# An antibody against a Pseudomonas DUF6482 protein

A glutamate at the end of a strand, just before a turn made of two glycines, is the landmark of this site on a DUF6482 family protein from Pseudomonas aeruginosa. The binder is an antibody Fv. Every structure and outcome described here is a computed prediction, plausible but untested by experiment.

Target sequence: MNMQDLAGRVQAGHIDALHLVSLEGGIYVLEAQMGGRAYPVEDDLGQPVSLRSVEHARQVLRGLDRVPVSLVS

Starting design: VH: QVQLVQSGAEVKKPGSSVKVSCKASGGIFSKGLISWVRQAPGQGLEWMGGILLFDDTANYAQKFQGRVTITADESTSTAYMELSSLRSEDTAVYYCARVEYYRYYTSSHYWGRGTLVTVSS VL: DIQMTQSPSTLSASVGDRVTITCRASEGIYNILAWYQQKPGKAPKLLIYKASSLESGVPSRFSGSRSGTEFTLTISSLQPDDFATYYCQQKYSKSSTFGGGTKVEIK

Co-folded model of the target and the binder:
């Protein structure tokens, strides 16, 4: 799902959590937990939203504060 | 299934540079990360750096900062590691590894067979 | 850099033994730690990711656990195929690091 879809689903109460998934070397991707499944969060080009730190993730997710965010791998 | 094919063994003189290639086949090249790990004879594993393939972001181990450059060429599905100012201590097997994200997991699941680089005068 | 202190460096064991290997991180890394097995002349093989998650195809006698900054790899009943060198790796920081390795040898 893209960031706009994510925002809409957060507003609708469909998103259980957001997970920061570590790749390696301090690079993270974002997954949305919905209905017991994980969905990659993508940009408008269909590429994963990549994050450089936990602080960077907090900046990207500021408008989505009502969903728990955790670092999971 | 992803396969990583590395360039052949090299013998280098101190002070020179080496550029090792890692060609990925199978999977979607841009949807992953390539990392480089070396191992000196009889020694442990040492992480050198990695490159995020879809935006070309590279991170390096502090020890190698300024001596290592990691790049990728999407058109050939090949990643490169260049190590400069070679010393005898740089004699090692150099591995590439691929971490894939699109299967909802992150692991160094695929490894090249390694490239021996020997630095001798 | 985050230092990964792995112990023991060498371990002698017999088939059927319970083997425990530890890595301690010098600072918090959450659960962003992997365990690898390596045999001579071969590339490393992923065993455990996220500190405790078993990679597909890895025998269930392998397990991982975390207590704070201390991480443990356990082999519940050592098999002949398990004599190898084991490494931990933290993947949390921009400068990833491996532990020094543990060689598991036949007693």
């Amino acid at each position: 799902m893209n960031m706009q879809d994510l925002a809409g689903r957060v507003q609708a109460g469909h998103i259980d959590a957001l997970h920061l998934v570590s790749l390696e070397g301090g690079i993270y991707v974002l997954e949305a937990q919905m209905g017991g499944r994980a969905y990659p969060v993508e940009d408008d080009l269909g590429q994963p939203v990549s994050l450089r730190s936990v602080e960077h993730a907090r900046q990207v997710l500021r408008g989505l504060d009502r969903v728990p965010v955790s670092l999971v791998s | 299934q992803v396969q990583l094919v590395q360039s052949g063994a090299e013998v280098k003189k101190p002070g020179s540079s080496v550029k090792v290639s890692c060609k990925a086949s199978g999977g979607i090249f841009s949807k992953g990360l390539i990392s480089w790990v070396r191992q000196a004879p009889g020694q442990g594993l040492e992480w050198m750096g990695g490159i995020l393939l879809f935006d070309d972001t590279a991170n390096y181990a502090q020890k190698f900062q300024g001596r290592v450059t990691i790049t990728a060429d999407e058109s050939t599905s090949t990643a490169y590691m260049e190590l400069s100012s070679l010393r005898s201590e740089d004699t090692a097997v150099y591995y590439c590894a691929r971490v894939e994200y699109y299967r909802y997991y992150t692991s160094s699941h695929y490894w090249g067979r390694g490239t021996l680089v020997t630095v001798s005068s | 850099d985050i230092q990964m202190t792995q112990s023991p460096s060498t371990l002698s064991a017999s088939v059927g033994d319970r083997v425990t290997i530890t890595c301690r991180a010098s600072e918090g890394i959450y659960n962003i730690l992997a365990w690898y097995q390596q045999k001579p002349g071969k590339a490393p093989k992923l065993l455990i990711y996220k500190a405790s998650s078993l990679e597909s195809g890895v025998p269930s006698r392998f397990s991982g656990s975390r207590s704070g900054t201390e991480f443990t790899l356990t082999i519940s009943s050592l098999q002949p195929d398990d004599f190898a060198t084991y490494y931990c790796q933290q993947k949390y920081s921009k400068s990833s690091t491996f532990g020094g390795g543990t060689k598991v040898e036949i007693k």

Numbering runs sequentially along each chain and follows no antibody scheme. At the start, that glutamate, target Glu24, hydrogen-bonds with heavy-chain Ser35 and Trp47 and light-chain Gln89. The heavy-chain loops cover target Leu23, Ile27, Val29 and Pro48, while the light-chain loops meet target Ser22, Gly26, Tyr28, Leu71 and Ser73.

## Heavy-chain CDR3 and the neighboring loops

If we introduce heavy-chain Val99→Arg + Tyr104→Phe, should we expect the binder to improve?

Result: No, expect no meaningful change. The arginine keeps valine's contact with target Leu23 and adds a hydrogen bond to the target Ser22 backbone. The phenylalanine lies against target Glu31, whereas tyrosine meets Pro40. The new contacts bring no clear advantage, and the starting design stays.

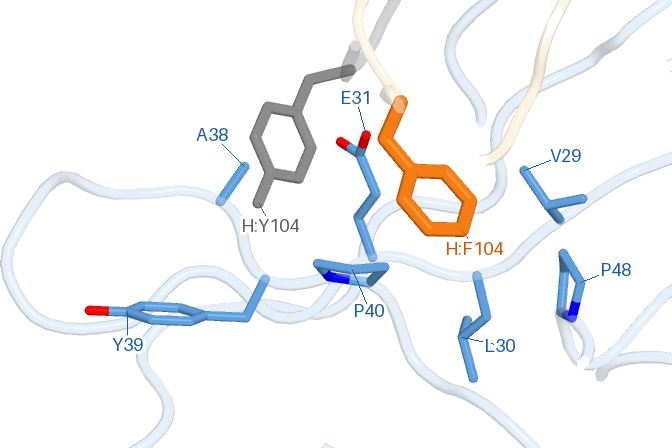
Heavy-chain Tyr104→Phe, with the old side chain gray, the new one orange, and target residues, including Glu31 and Pro40, blue. Each close-up shows one of several predicted models, with close polar atoms joined by dashes; the text counts only contacts that most of the models share.

Is the heavy-chain Tyr101→Phe + Tyr104→Phe + light-chain Ser93→Arg mutant predicted to bind less well than the best design so far?

Result: Yes, less well. The original tyrosines rest on target Val29, Pro48 and Pro40, and the serine pairs backbone to backbone with target Gly26. The mutant cannot be placed reliably, so neither the missing hydroxyls nor the bulky arginine can be singled out.

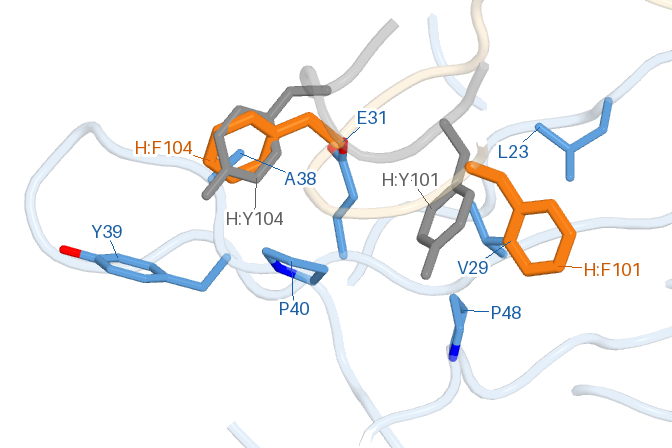
Heavy-chain Tyr101→Phe + Tyr104→Phe beside target Val29, Glu31, Pro40 and Pro48.

Does light-chain Ile32→Lys + Lys94→Asn reduce predicted affinity for the target?

Result: Yes, it seems to decrease. The isoleucine fits against target Ser22, Leu71 and Ser73, while the original lysine only grazes Gly25 and Gly26. A charge in place of that nonpolar packing may be costly, though the mutant's binding geometry is uncertain.

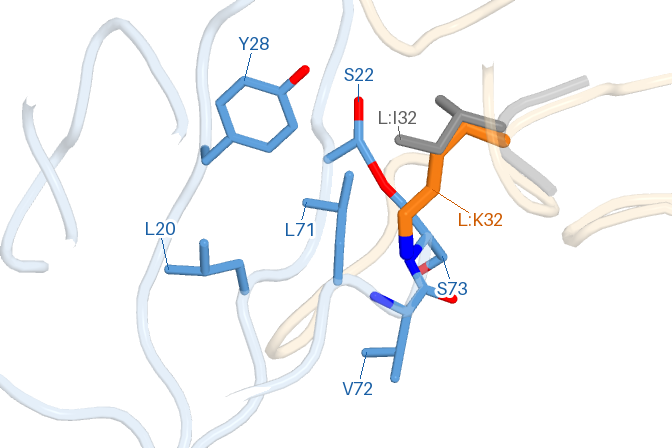
Light-chain Ile32→Lys, overlaid on the earlier design's pose, with target Ser22, Leu71 and Ser73.

Should we expect an improvement from heavy-chain Tyr104→Met + light-chain Lys94→Gln?

Result: No, expect much the same binding. Methionine trades the ring's contact with target Pro40 for glancing ones with Glu31, Gln33 and Ala38, and glutamine remains at the fringe of the glycine turn. Light-chain Tyr92 also leaves target Leu71. Neither replaced side chain appears essential, but the mutant is not kept.

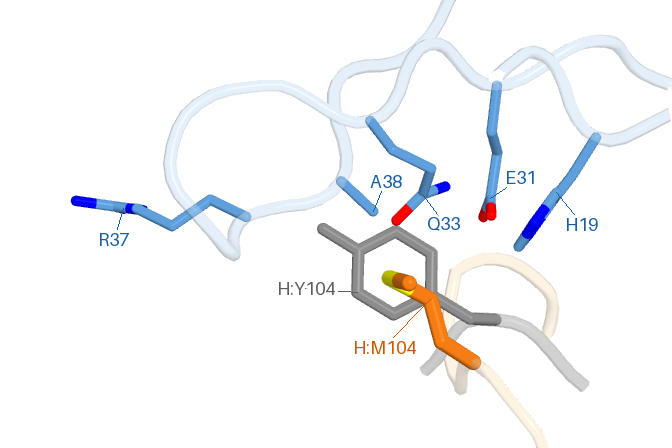
Heavy-chain Tyr104→Met, with the old binder overlaid on the new pose, near target Glu31, Gln33 and Ala38.

Would the heavy-chain Tyr104→Phe + Ser108→Ala mutant be expected to bind less well than the best design so far?

Result: Yes, weaker binding is predicted. Before the change, the tyrosine contacts target Pro40 and the serine brushes Glu24; afterward, no dependable arrangement emerges. Removing a hydroxyl near the glutamate might be unfavorable, but that substitution is not tested alone.

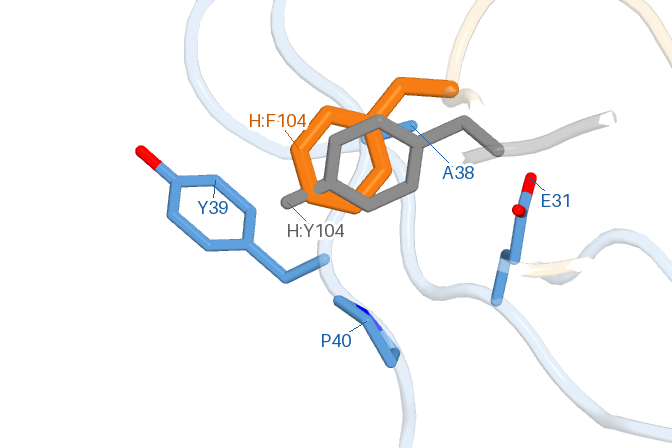
Heavy-chain Tyr104→Phe with target Glu31, Ala38, Tyr39 and Pro40.

Does heavy-chain Asp55→Asn + Thr106→Ile + light-chain Tyr92→Glu lower the computed affinity?

Result: Yes, it seems to fall sharply. Originally the aspartate skims target Ser50, the threonine rests on Leu23, and the tyrosine lies against Leu71 while its backbone bonds to Tyr28. Putting a carboxylate beside a leucine is a plausible liability, although there is no trustworthy model of this complex. The starting design remains the best so far.

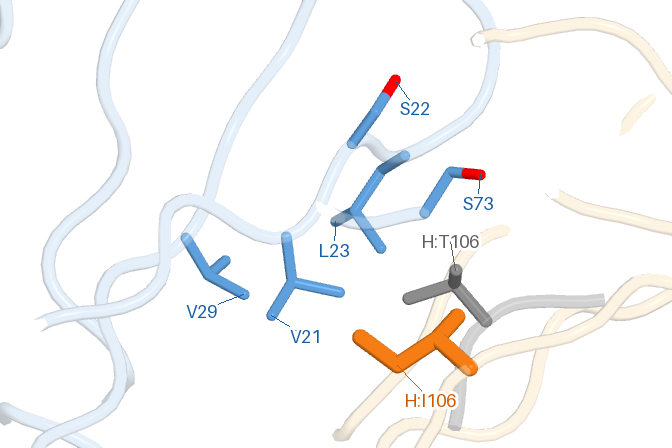
Heavy-chain Thr106→Ile near target Val21, Leu23 and Ser73.

## The glycine turn and its flanking strands

If we introduce light-chain Asn31→Asp + Ser93→Asn + Lys94→Glu, should we expect the binder to improve?

Result: Yes, improvement is expected, and all three substitutions carry forward. Light-chain Asn93 keeps the backbone bond to target Gly26, while the new acidic residues, like their predecessors, make only faint contact. Nearby, light-chain Ser96 gains a hydrogen bond to the target Gly25 backbone, light-chain Tyr92 shifts from target Leu71 to Val54, and the light-chain Lys50 backbone bonds to target Ser73. The benefit may therefore come from how the loops settle.

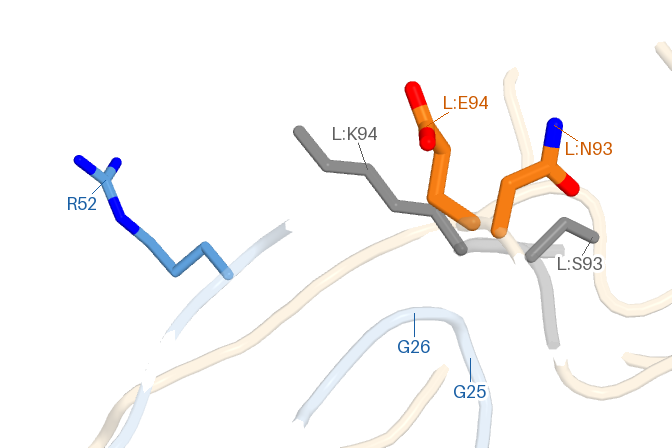
Light-chain Ser93→Asn + Lys94→Glu beside target Gly25, Gly26 and Arg52.

Is the light-chain Tyr30→Gln + Ser96→Arg mutant predicted to bind less well than the best design so far?

Result: Yes, far less well. The substitutions remove a ring from target Leu71 and replace the small serine that bonds to target Gly25. Arginine may be too large to sit so close to the turn, but the mutant's contacts cannot be assigned with confidence.

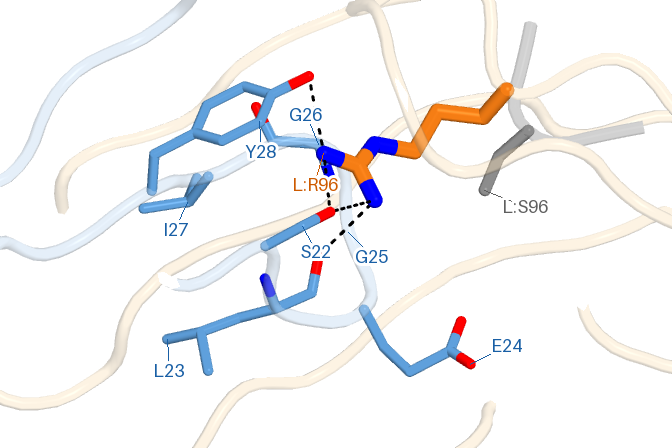
Light-chain Ser96→Arg with the target stretch from Ser22 to Tyr28.

Does light-chain Tyr92→Phe + Asn93→Ser reduce modelled affinity?

Result: Yes, it seems to decrease. The backbone bonds to target Tyr28 and Gly26 survive, but the ring moves from target Val54 to Leu71, and light-chain Ser96 loses its bond to target Gly25. Undoing part of the earlier rearrangement may explain the decline.

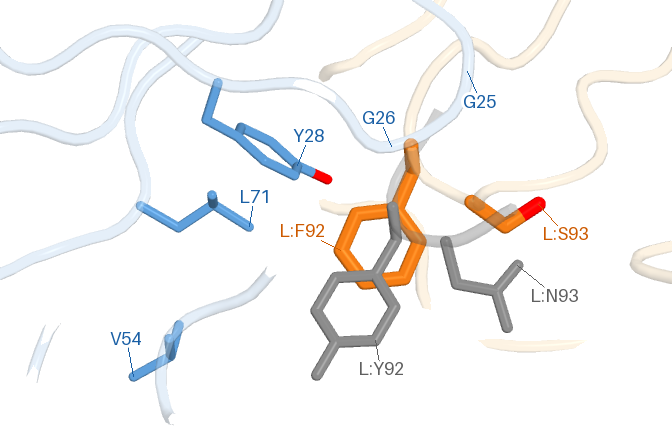
Light-chain Tyr92→Phe + Asn93→Ser near target Gly26, Tyr28, Val54 and Leu71.

Should we expect a better binder from heavy-chain Leu33→Lys + Tyr102→Lys + light-chain Tyr49→Asn?

Result: No, expect a decline. Heavy-chain Lys33 keeps target Leu23, loses Ile27 and bonds to the Glu24 backbone. Heavy-chain Lys102 gives up target Pro40, while light-chain Asn49 turns a faint contact with target Ser73 into hydrogen bonds. Heavy-chain Trp47, however, loses its bond to target Glu24. The new polar contacts apparently fail to repay these losses.

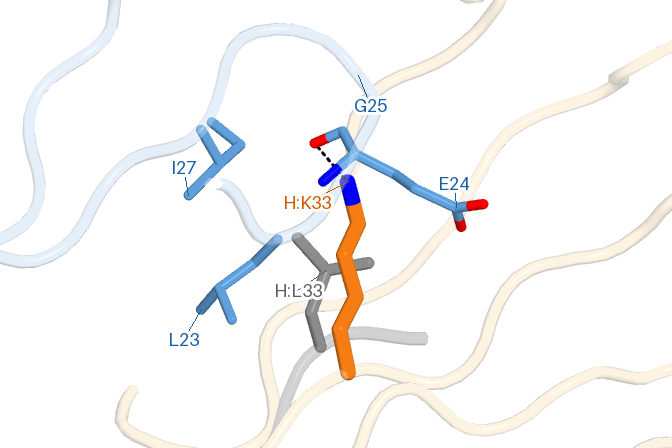
Heavy-chain Leu33→Lys beside target Leu23, Glu24, Gly25 and Ile27.

Would the heavy-chain Ser35→Asn + Phe54→Leu + light-chain Lys50→Ser mutant be expected to bind less well than the best design so far?

Result: Yes, much weaker binding is predicted. The original serine bonds to target Glu24, the phenylalanine covers Gln47 and Pro48, and the lysine holds Ser73. With separate patches altered together and no reliable structure for the mutant, the cause remains open.

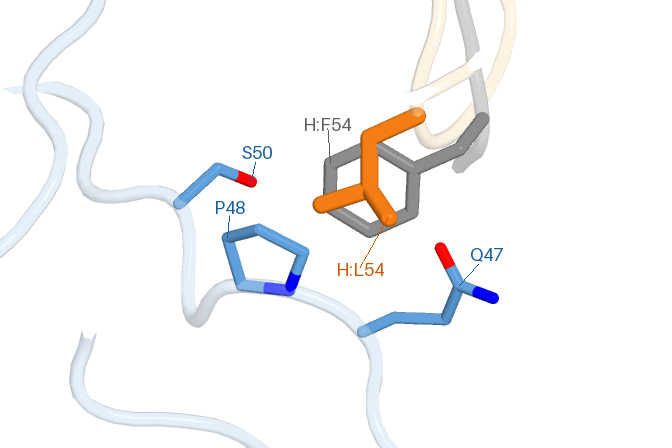
Heavy-chain Phe54→Leu with target Gln47, Pro48 and Ser50.

Does heavy-chain Leu33→Ile + light-chain Asn93→Ser reduce predicted affinity?

Result: Yes, it seems to drop. Isoleucine retains target Leu23 and Ile27 and adds Glu24, and serine keeps the backbone bond to target Gly26. Yet light-chain Lys91 and Ser96 lose their bonds to target Ser22 and Gly25, respectively. Both mutants that restore light-chain Ser93 lose the latter bond, suggesting that asparagine helps shape this loop.

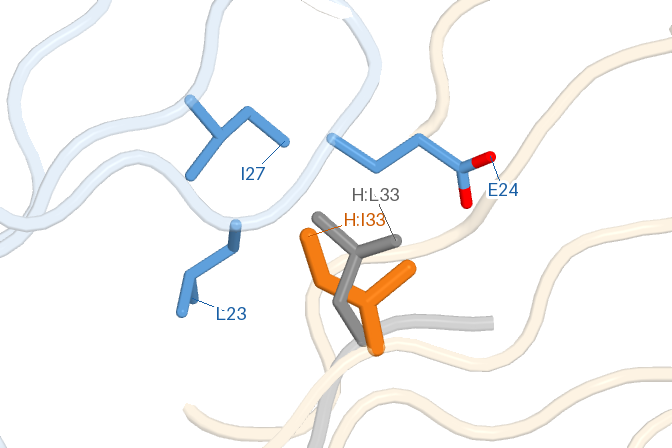
Heavy-chain Leu33→Ile near target Leu23, Glu24 and Ile27.

If we introduce light-chain Tyr30→Phe + Lys91→Gln, should we expect an improvement?

Result: No, expect a steep decline. The tyrosine rests on target Leu71, and the lysine lies along target Glu24 with its backbone bonded to Ser22. Losing a positive charge beside the glutamate is a reasonable suspect, though the mutant's placement is too uncertain to confirm it.

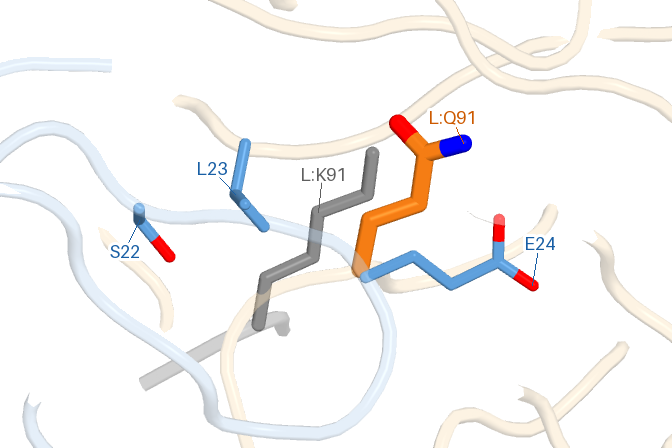
Light-chain Lys91→Gln beside target Ser22, Leu23 and Glu24.

## Heavy-chain CDR2 and target Arg52

Is the heavy-chain Ala58→Glu + Thr106→Ser mutant predicted to bind less well than the best design so far?

Result: No, about as well, and it is not kept. Where alanine has no lasting contact, glutamate bonds to target Arg52 through its own backbone. Serine loses threonine's marginal contacts with target Val21, Leu23 and Ser73. These effects may be small or may cancel.

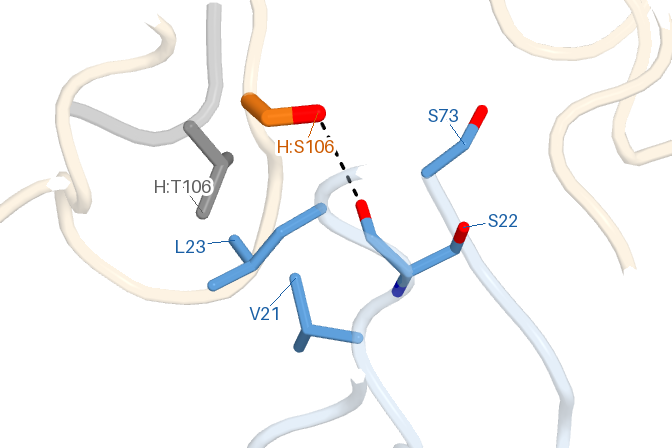
Heavy-chain Thr106→Ser with target Val21, Ser22, Leu23 and Ser73.

Does heavy-chain Asp55→Asn + Ala58→Thr lower the computed affinity?

Result: No, it seems to increase, and both substitutions carry forward. Asparagine preserves the hydrogen bond that aspartate makes to target Ser50, and threonine just reaches target Arg52, which alanine does not steadily touch. A neutral amide may be cheaper to withdraw from water than a carboxylate, but the contacts alone do not explain the gain.

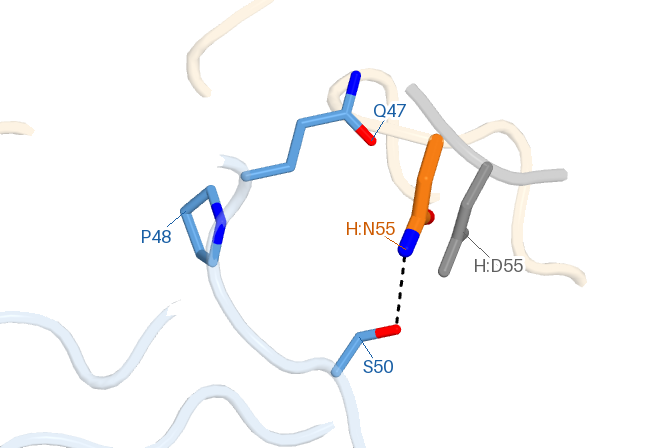
Heavy-chain Asp55→Asn near target Gln47, Pro48 and Ser50.

## The edges near target Ala38 and Leu71

Should we expect heavy-chain Tyr104→Phe + light-chain Tyr30→Asp to improve the binder?

Result: Yes, a large improvement is expected, and both substitutions are kept. Phenylalanine gives up the contact with target Ala38 and finds no stable replacement, while aspartate still lies against target Leu71. Light-chain Lys50 exchanges its backbone bond to target Ser73 for packing against Val72 and Ser73. These modest shifts do not explain so large a gain. Earlier mutants with heavy-chain Phe104 do not improve, but their other substitutions differ, so the credit belongs to the pair.

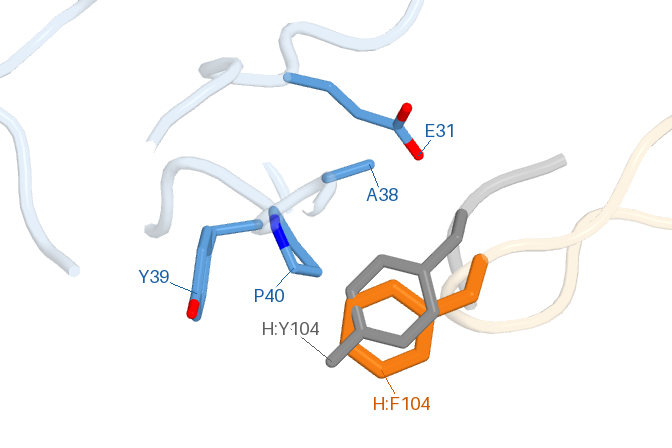
Heavy-chain Tyr104→Phe shown with target Glu31, Ala38, Tyr39 and Pro40.

Would the light-chain Asp31→Tyr + Tyr92→Leu mutant be expected to bind less well than the best design so far?

Result: Yes, far less well in the model. The new tyrosine loses aspartate's slight contact with target Leu71. Leucine keeps the backbone bond to target Tyr28 but lacks the ring's packing against Val54 and Leu71. Light-chain Lys91 also loses a backbone bond with target Gly26, and light-chain Ile32 slips off target Ser22. The smaller leucine may be unable to span the hydrophobic patch, though either substitution could contribute.

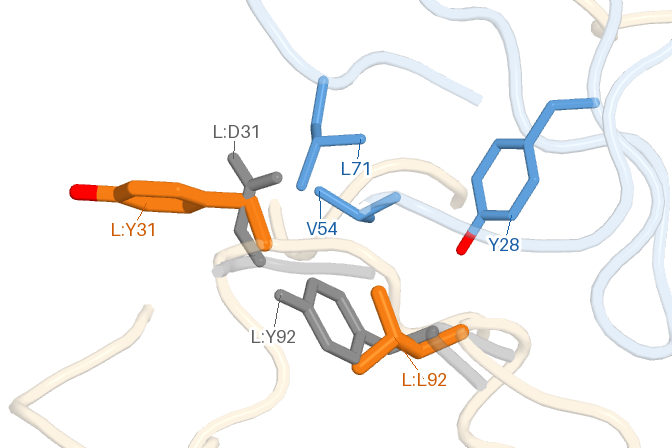
Light-chain Asp31→Tyr + Tyr92→Leu with target Tyr28, Val54 and Leu71.

## The whole interface

The best design overall combines heavy-chain Asp55→Asn + Ala58→Thr + Tyr104→Phe with light-chain Tyr30→Asp + Asn31→Asp + Ser93→Asn + Lys94→Glu. It is predicted to bind far better than the start, and its interface is modelled with confidence.

Final design: VH: QVQLVQSGAEVKKPGSSVKVSCKASGGIFSKGLISWVRQAPGQGLEWMGGILLFNDTTNYAQKFQGRVTITADESTSTAYMELSSLRSEDTAVYYCARVEYYRFYTSSHYWGRGTLVTVSS VL: DIQMTQSPSTLSASVGDRVTITCRASEGIDDILAWYQQKPGKAPKLLIYKASSLESGVPSRFSGSRSGTEFTLTISSLQPDDFATYYCQQKYNESSTFGGGTKVEIK

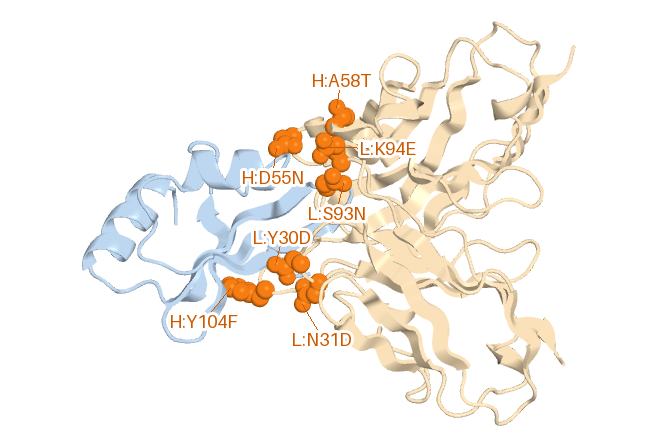
The final complex, with the target pale blue, the binder pale orange, and side chains that differ from the start as orange spheres.

The predictions favor a binder that surrounds target Glu24 with hydrogen-bond donors, here heavy-chain Ser35 and Trp47 and light-chain Gln89, with positively charged light-chain Lys91 alongside. The glycine turn is held by its backbone, through heavy-chain Asn59 and light-chain Lys91, Asn93 and the small Ser96.

On one side, target Leu23, Ile27, Val29 and Pro48 suit the nonpolar and aromatic side chains of heavy-chain Leu33, Leu52, Phe54, Val99 and Tyr101, with neutral polar heavy-chain Asn55 and Thr58 near target Ser50 and Arg52. On the other, the models favor aromatic light-chain Tyr92 across target Val54 and Leu71, with nonpolar light-chain Ile32 nearby. Acidic residues at light-chain positions 30, 31 and 94 accompany predicted gains, and heavy-chain position 104 appears tolerant.

The predictions argue against placing charges at heavy-chain position 33 or light-chain positions 32 and 92, enlarging heavy-chain Ser35 or light-chain Ser96, neutralizing light-chain Lys91, or returning light-chain Asn93 to serine. Each of these warnings is inferred from mutants that carry more than one substitution.